# Substitutions in a minibinder against a Wolbachia J domain-containing protein

The target was a J domain-containing protein from an unclassified Wolbachia.

Target sequence: MTKNHYDLLNVKQNATLSEIEEAYEKLYKKYEDYASLKGESELMKRCDEWLSIENAYKKIKHEKEQAIARAVSITGKMLSDLKTKDVQD

Starting binder sequence: MSEVEKIKEVIDEIGEEEDEEEVYNLIEEHLNEDFVEEMASSPEKLEEFEIIVDYLKDKIKKAKSKKERKNLLKIAINLHKSALKLLKKQ

Modelled complex:
Amino acid sequence: MTKNHYDLLNVKQNATLSEIEEAYEKLYKKYEDYASLKGESELMKRCDEWLSIENAYKKIKHEKEQAIARAVSITGKMLSDLKTKDVQD
Amino acid sequence: MSEVEKIKEVIDEIGEEEDEEEVYNLIEEHLNEDFVEEMASSPEKLEEFEIIVDYLKDKIKKAKSKKERKNLLKIAINLHKSALKLLKKQ
């Protein structure tokens, strides 16, 4: 069973990009020290866990960046429509 | 009352406001960069945002006075600027 990408970052699905960056930074600090792990099995397990977190972060960040781009498009289209349909000035 | 309906009421209030400083205050309080960031936080919120933007567009087209039209256009411009600022932070 695979965890939801949001569950892997300990964030809600409606988290803002700012909240996602904060969650990622906390996990990065938790996982950045490999020097304390001596066994190959332990090291590989830690790498797999971090790769899952990194993949979740990249996917969620991409989704949020796309949502922001969509908001730019929505508001830009509104201004464009108003410009073409309002002939005064 | 839903959040979408609350925002529609704010848009109506801004459109009718005579005091330019109060127009600015209402936009800064309710329709700011944080509002746009929340609207861009999920597909469901983006659907709500699209409804709000369509309402604003229609109200601008139907504005009864030059003052109302100017007030509402300030909202439209501010929303686009706010979205662009969020994009730049990427």
């Amino acid at each position: 069973m695979t965890k939801n990408h949001y569950d892997l970052l300990n964030v809600k699905q409606n988290a803002t990009l700012s909240e996602i960056e904060e969650a990622y930074e906390k996990l990065y600090k938790k996982y950045e020290d490999y020097a304390s792990l001596k066994g190959e099995s332990e090291l590989m397990k830690r790498c797999d866990e971090w790769l899952s977190i990194e993949n979740a972060y990249k996917k969620i960040k991409h989704e949020k960046e796309q949502a922001i781009a969509r908001a730019v498009s929505i508001t830009g289209k509104m201004l464009s429509d108003l410009k073409t349909k309002d002939v005064q000035d | 009352m839903s959040e979408v309906e609350k925002i529609k009421e704010v848009i109506d209030e801004i459109g009718e406001e005579e005091d330019e400083e109060e127009v600015y205050n209402l936009i800064e309080e309710h329709l700011n960069e944080d509002f746009v960031e929340e609207m861009a936080s999920s597909p469901e919120k983006l659907e709500e945002f699209e409804i709000i933007v369509d309402y604003l567009k229609d109200k601008i087209k139907k504005a009864k006075s030059k003052k109302e039209r100017k007030n509402l256009l300030k909202i439209a411009i501010n929303l686009h600027k706010s979205a662009l600022k969020l994009l730049k932070k990427q």

All structures and effects on binding described here were computed, and none was measured.

## Step 1: His80→Lys

His80→Lys, in binder helix 5, was predicted to leave binding about the same. The histidine had rested against target Val72, Thr75, Gly76 and Leu79, hydrogen bonding to Thr75 and the Gly76 backbone. Lysine gave up those bonds and the Val72 contact but covered the rest of the patch, suggesting that the bonds were dispensable. The starting design remained the current lead.

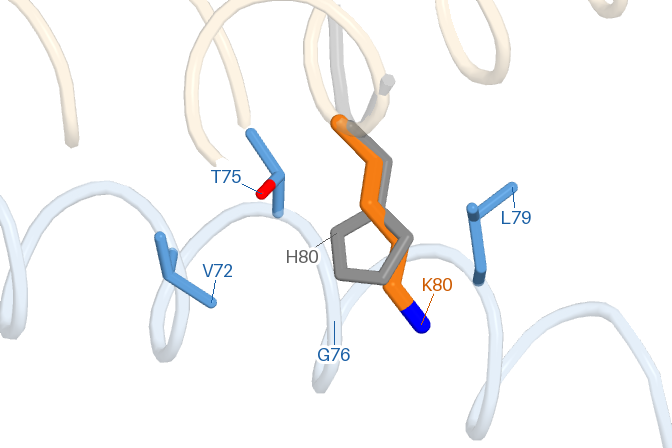
Binder His80→Lys is shown with target Val72, Thr75, Gly76 and Leu79, with the old side chain gray, the new one orange and target residues blue. Only one of the repeated predictions is pictured each time, with dashes for its possible hydrogen bonds; the text follows the consensus of the predictions, so the two can differ.

## Step 2: Leu46→Arg/Ile60→Glu

Leu46→Arg/Ile60→Glu, both in binder helix 4, was predicted to diminish binding and was dropped. Leucine had lain against target Ala67, Arg70 and Ala71, whereas arginine met only the like-charged Arg70, which lost its salt bridge to binder Glu50. The new glutamate retained isoleucine's contact with target Leu82 and paired with Lys85. Repulsion and lost packing at position 46 probably outweighed that gain, although the substitutions were not tested separately.

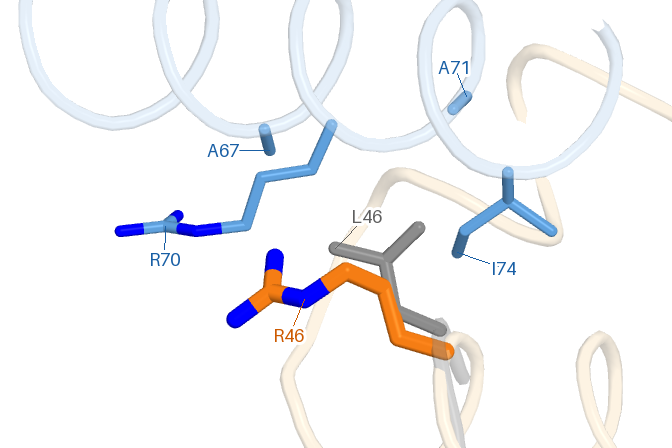
Binder Leu46→Arg is shown with target Ala67, Arg70, Ala71 and Ile74.

## Step 3: Arg69→Lys/Leu86→Lys

The helix 5 pair Arg69→Lys/Leu86→Lys was predicted to be harmless but no improvement, so the current lead stood. Arginine's salt bridge to target Asp86 gave way to a glancing contact, while binder Lys86 leaned on target Ile68 as leucine had. The aliphatic part of lysine may have stood in adequately for leucine.

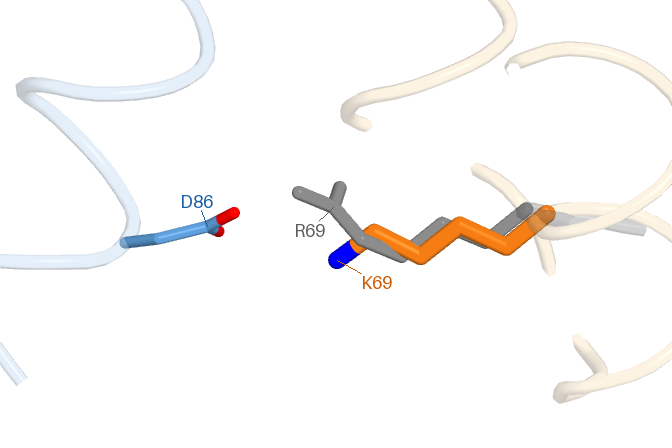
Binder Arg69→Lys is shown with target Asp86.

## Step 4: Glu47→Asp

With Glu47→Asp in helix 4, the design was about as likely to bind, by the model, and the substitution was not kept. Glutamate had made no consistent contact, whereas aspartate formed a salt bridge with target Arg70. That arginine already had a partner in binder Glu50, which may explain why another added little.

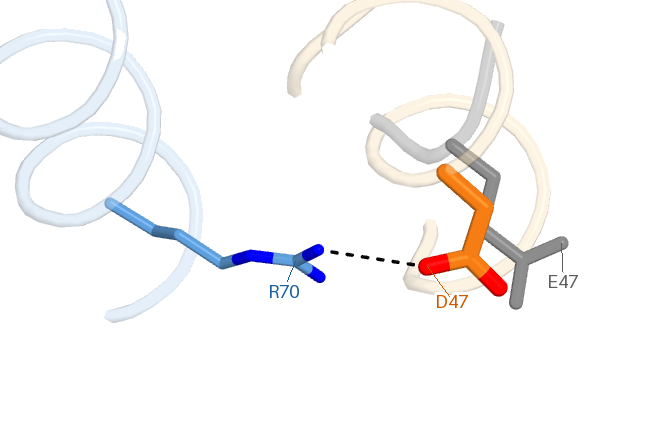
Binder Glu47→Asp is shown with target Arg70.

## Step 5: Leu46→Ile/Phe49→Trp/His80→Ser

Leu46→Ile/Phe49→Trp/His80→Ser was predicted to be harmful and was discarded. In helix 4, isoleucine touched the same target residues as leucine, and tryptophan kept phenylalanine's contacts with target Ala71, Ile74 and Thr75 while hydrogen bonding to the Ala71 backbone. Serine, however, scarcely reached the patch that histidine had covered, and binder Ala83 parted from target Ala71. Either the small serine or the bulky tryptophan could have spoiled the fit.

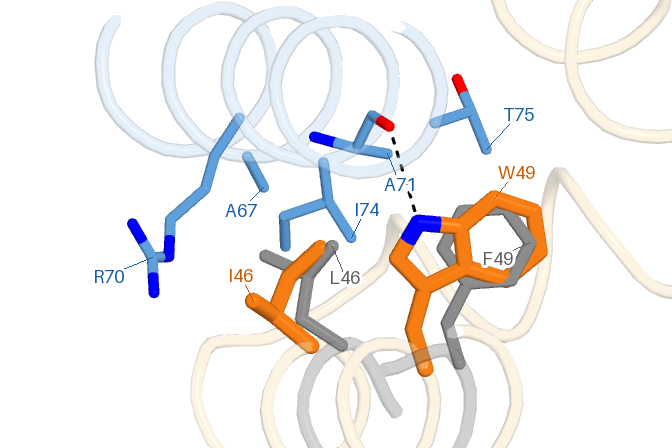
Binder Leu46→Ile/Phe49→Trp is shown with target Ala67, Arg70, Ala71, Ile74 and Thr75.

## Step 6: Glu37→Asp/Ser41→Thr/His80→Lys

Glu37→Asp/Ser41→Thr/His80→Lys was predicted to boost binding, and this design became the current lead. In binder helix 3, glutamate had touched target Thr16 and hydrogen bonded to Ser18. The shorter aspartate stayed on Thr16, bonded to the target Leu17 backbone, and engaged Lys64 through a salt bridge and its own backbone.

In the adjoining binder loop, Thr41 settled against target Asn14, and the backbone bond to target Lys64 passed from position 41 to Ala40. Since His80→Lys alone had been neutral, the gain probably arose around positions 37 and 41.

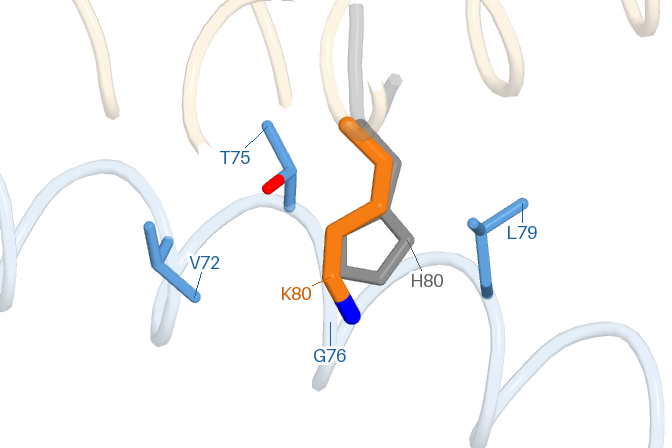
Binder His80→Lys is shown with target Val72, Thr75, Gly76 and Leu79.

## Step 7: Asp37→Leu/Lys61→Glu

Asp37→Leu/Lys61→Glu made the design less likely to bind, by the model, and was not retained. Leucine made no lasting contact, forfeiting aspartate's interactions with target Thr16, Leu17 and Lys64, and binder Ala40 also lost its bond to Lys64. In helix 4, glutamate only grazed target Leu82, where lysine had packed. The loss of the polar network was a plausible cause, although either substitution could have contributed.

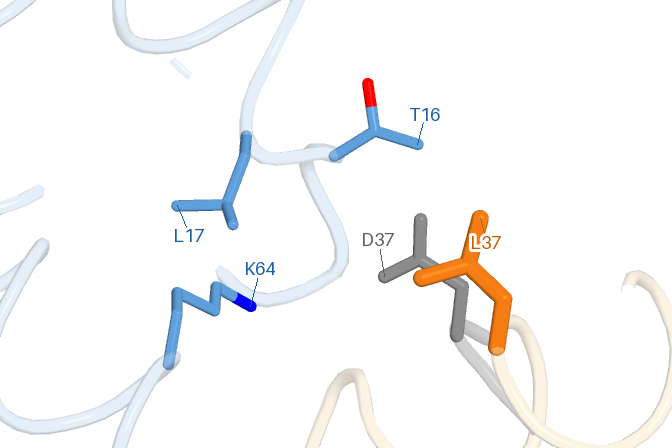
Binder Asp37→Leu is shown with target Thr16, Leu17 and Lys64.

## Step 8: Asp37→Asn/Lys80→Arg/Ala83→Asp

Binding was predicted to diminish with Asp37→Asn/Lys80→Arg/Ala83→Asp, leaving the current lead in place. The uncharged asparagine touched target Thr16 but lost the links to Leu17 and Lys64. In helix 5, arginine hydrogen bonded to target Thr75 and the Val72 backbone. Binder Asp83 also bonded to Thr75, but brought a charge against target Ala71 and Val72, where alanine had sat. The new bonds may not have repaid the lost salt bridge and the cost of burying a carboxylate.

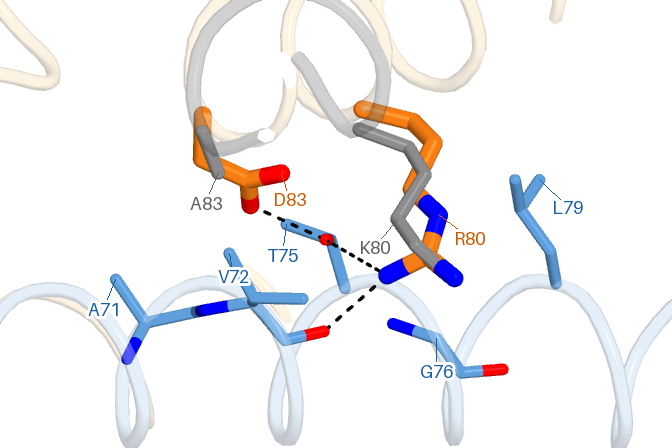
Binder Lys80→Arg/Ala83→Asp is shown with target Ala71, Val72, Thr75, Gly76 and Leu79.

## Step 9: Glu38→Lys/Leu87→Tyr

Glu38→Lys/Leu87→Tyr was predicted to be helpful, and both substitutions entered the current lead. In helix 3, lysine packed against target Thr16, which glutamate had only brushed. In helix 5, tyrosine kept leucine's contact with target Ile68 but not with Val72. Binder Lys80 gained a bond to the target Val72 backbone, while binder Gln90 lost one to the target Lys61 backbone. These mixed changes did not clearly explain the gain.

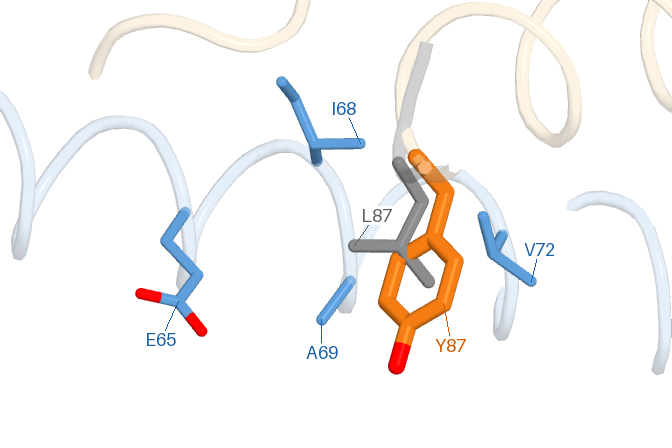
Binder Leu87→Tyr is shown with target Glu65, Ile68, Ala69 and Val72.

## Step 10: Ala40→Leu/Phe49→Tyr

Ala40→Leu/Phe49→Tyr was predicted to diminish binding sharply and was rejected. Leucine preserved the loop alanine's contacts with target Lys64, Ala67 and Ile68. Tyrosine stayed on target Ala71 and Ile74 but hydrogen bonded to Thr75 instead of packing against it. Elsewhere, binder Asp37 lost its backbone bond to target Lys64, binder Lys38 left target Thr16, and binder Lys80 lost its bond to target Val72. One or both larger side chains may have displaced the binder from a close fit.

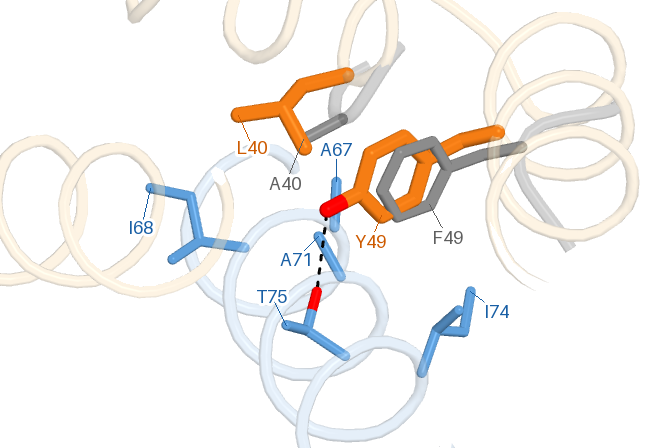
Binder Ala40→Leu/Phe49→Tyr is shown with target Ala67, Ile68, Ala71, Ile74 and Thr75.

## Step 11: Thr41→Asp/Glu50→Asp

By the model, Thr41→Asp/Glu50→Asp left the design far less likely to bind, and neither substitution was kept. Binder Asp41 still touched target Asn14, as threonine had. In helix 4, Asp50 lost glutamate's salt bridge to target Arg70 and most of its contact with Ile74. Aspartate was probably too short there, although the new charge in the loop may also have mattered.

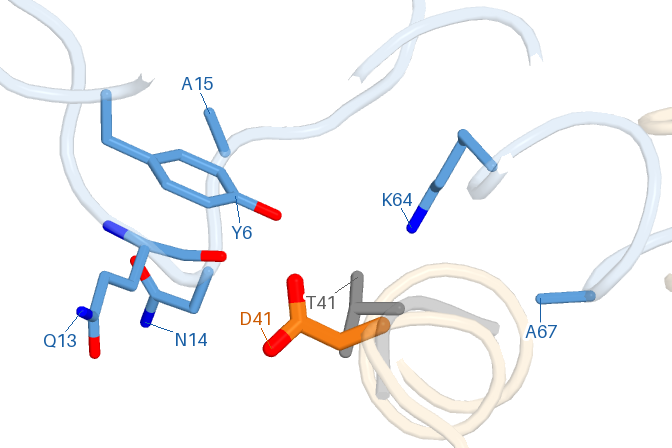
Binder Thr41→Asp is shown with target Tyr6, Gln13, Asn14, Ala15, Lys64 and Ala67.

## Step 12: Lys38→Glu/Gln90→Asn

Lys38→Glu/Gln90→Asn was predicted to be harmful, so the current lead was unchanged. Restoring glutamate largely removed the contact with target Thr16. At the binder's C terminus, asparagine kept glutamine's contacts with target Glu65 and Ile68 and added Leu17. Together with step 9, this suggested a preference for lysine at position 38 without isolating it.

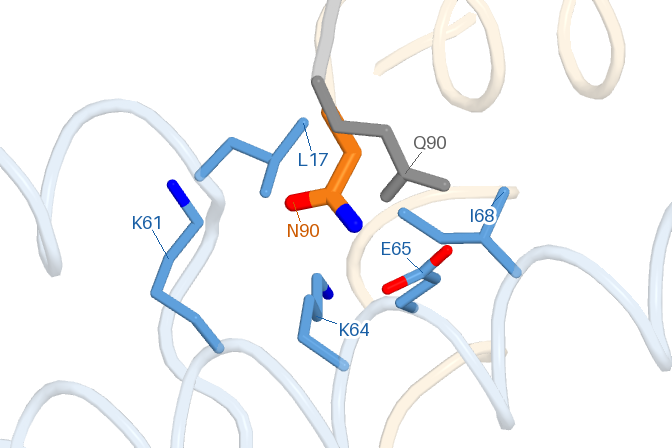
Binder Gln90→Asn is shown with target Leu17, Lys61, Lys64, Glu65 and Ile68.

## Step 13: Asp37→Glu/Ala40→Pro/Ala83→Met

The combination Asp37→Glu/Ala40→Pro/Ala83→Met was predicted to diminish binding and was set aside. Glutamate bonded to target Ser18 in place of Leu17 and Lys64. Proline kept alanine's packing against target Ala67 and Ile68 but lost the backbone bond to Lys64, while methionine met the same target residues as Ala83 had. Poorer engagement of target Lys64 was a plausible cause, even though binder Thr41 gained a backbone bond to it.

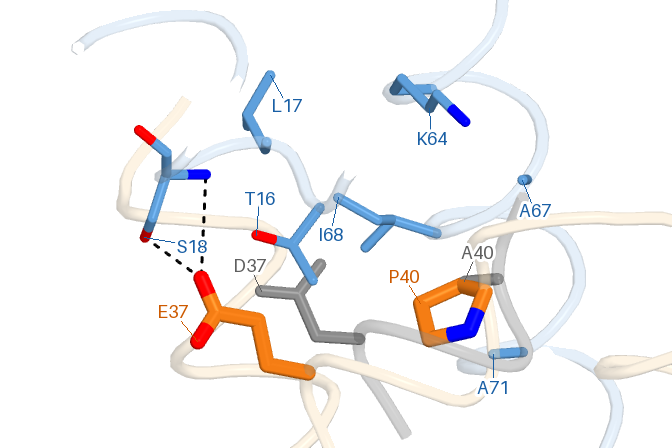
Binder Asp37→Glu/Ala40→Pro is shown with target Thr16, Leu17, Ser18, Lys64, Ala67, Ile68 and Ala71.

## Step 14: Lys80→Gln

Lys80→Gln was predicted to be harmless, with no benefit, and lysine stayed in the current lead. Glutamine remained against target Thr75 and Leu79 but gave up Gly76 and the bond to the Val72 backbone. As in step 1, particular hydrogen bonds from this position seemed to matter little.

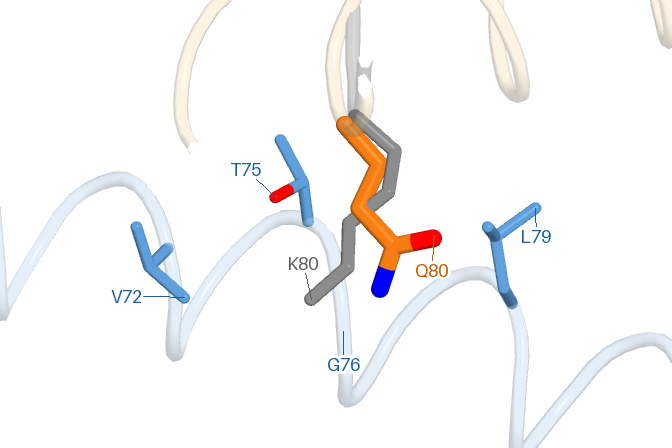
Binder Lys80→Gln is shown with target Val72, Thr75, Gly76 and Leu79.

## Step 15: Ile60→Phe/Leu86→Gln/Gln90→Asp

Ile60→Phe/Leu86→Gln/Gln90→Asp was predicted to be very harmful and was not adopted. Phenylalanine kept isoleucine's contact with target Leu82 and reached Asp86, while polar glutamine replaced leucine against target Ile68. The terminal aspartate lost Ile68 and sat near the like charge of target Glu65. Binder Asp37 also lost its bond to target Leu17, and binder Leu56 left target Met78. Repulsion, added bulk and reduced hydrophobic cover could each have contributed.

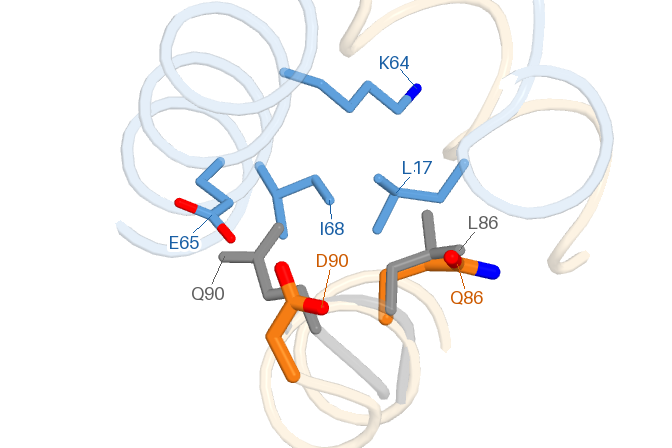
Binder Leu86→Gln/Gln90→Asp is shown with target Leu17, Lys64, Glu65 and Ile68.

## Step 16: Leu46→Ile

Leu46→Ile was predicted to boost binding and was carried into the current lead. Leucine had by then touched only target Ala67 and Arg70, whereas isoleucine also reached Ala71 and Ile74. Nearby, binder Thr41 gained contact with target Gln13 and hydrogen bonds to Lys64 and the Ala15 backbone. The β-branched side chain apparently seated both helix 4 and the preceding loop better. In step 5, its benefit may have been masked by the accompanying substitutions or may have depended on later ones.

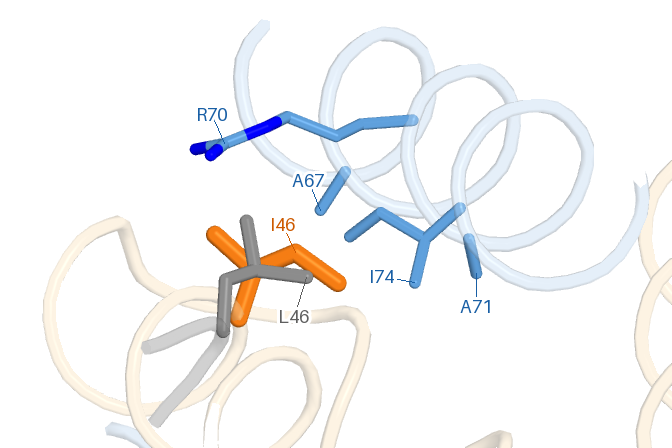
Binder Leu46→Ile is shown with target Ala67, Arg70, Ala71 and Ile74.

## Final design: Glu37→Asp/Glu38→Lys/Ser41→Thr/Leu46→Ile/His80→Lys/Leu87→Tyr

The design from step 16 was the best overall. It was far more likely to bind than the starting design, by the model, and its interface was predicted with confidence.

Final binder sequence: MSEVEKIKEVIDEIGEEEDEEEVYNLIEEHLNEDFVDKMATSPEKIEEFEIIVDYLKDKIKKAKSKKERKNLLKIAINLKKSALKLYKKQ

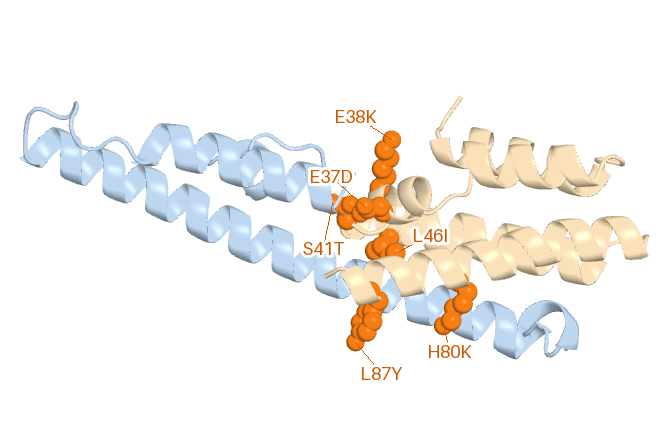
The whole final complex is shown with the target pale blue, the binder pale orange and the side chains that differ from the start as orange spheres.

## What the predictions favored

The predictions favored a hydrophobic face on binder helices 4 and 5, laid along the target from Ala67 to Leu82. Binder Ile46, Phe49, Val53, Leu56, Ile60, Ala76, Ala83, Leu84, Leu86 and Tyr87 supplied it, and only Ile46 showed a benefit in isolation. Alongside, binder Glu50 and Lys57 formed salt bridges with target Arg70 and Asp81, respectively.

The polar patch formed by target Gln13 to Leu17 and Lys64 was best served by a short acid at binder position 37, with lysine at 38, a small alanine at 40 and threonine at 41. Binder position 80 accepted histidine, lysine or glutamine, each long enough to cover target Thr75 and Leu79.

The features to avoid were inferred from combined substitutions and were therefore less certain. They included like charges facing target Arg70 or Glu65, replacement of binder Asp37, a shortened acid at 50, a very small residue at 80, and larger or charged residues at 40, 49 and 83. An added hydrogen bond or salt bridge did not by itself ensure better predicted binding.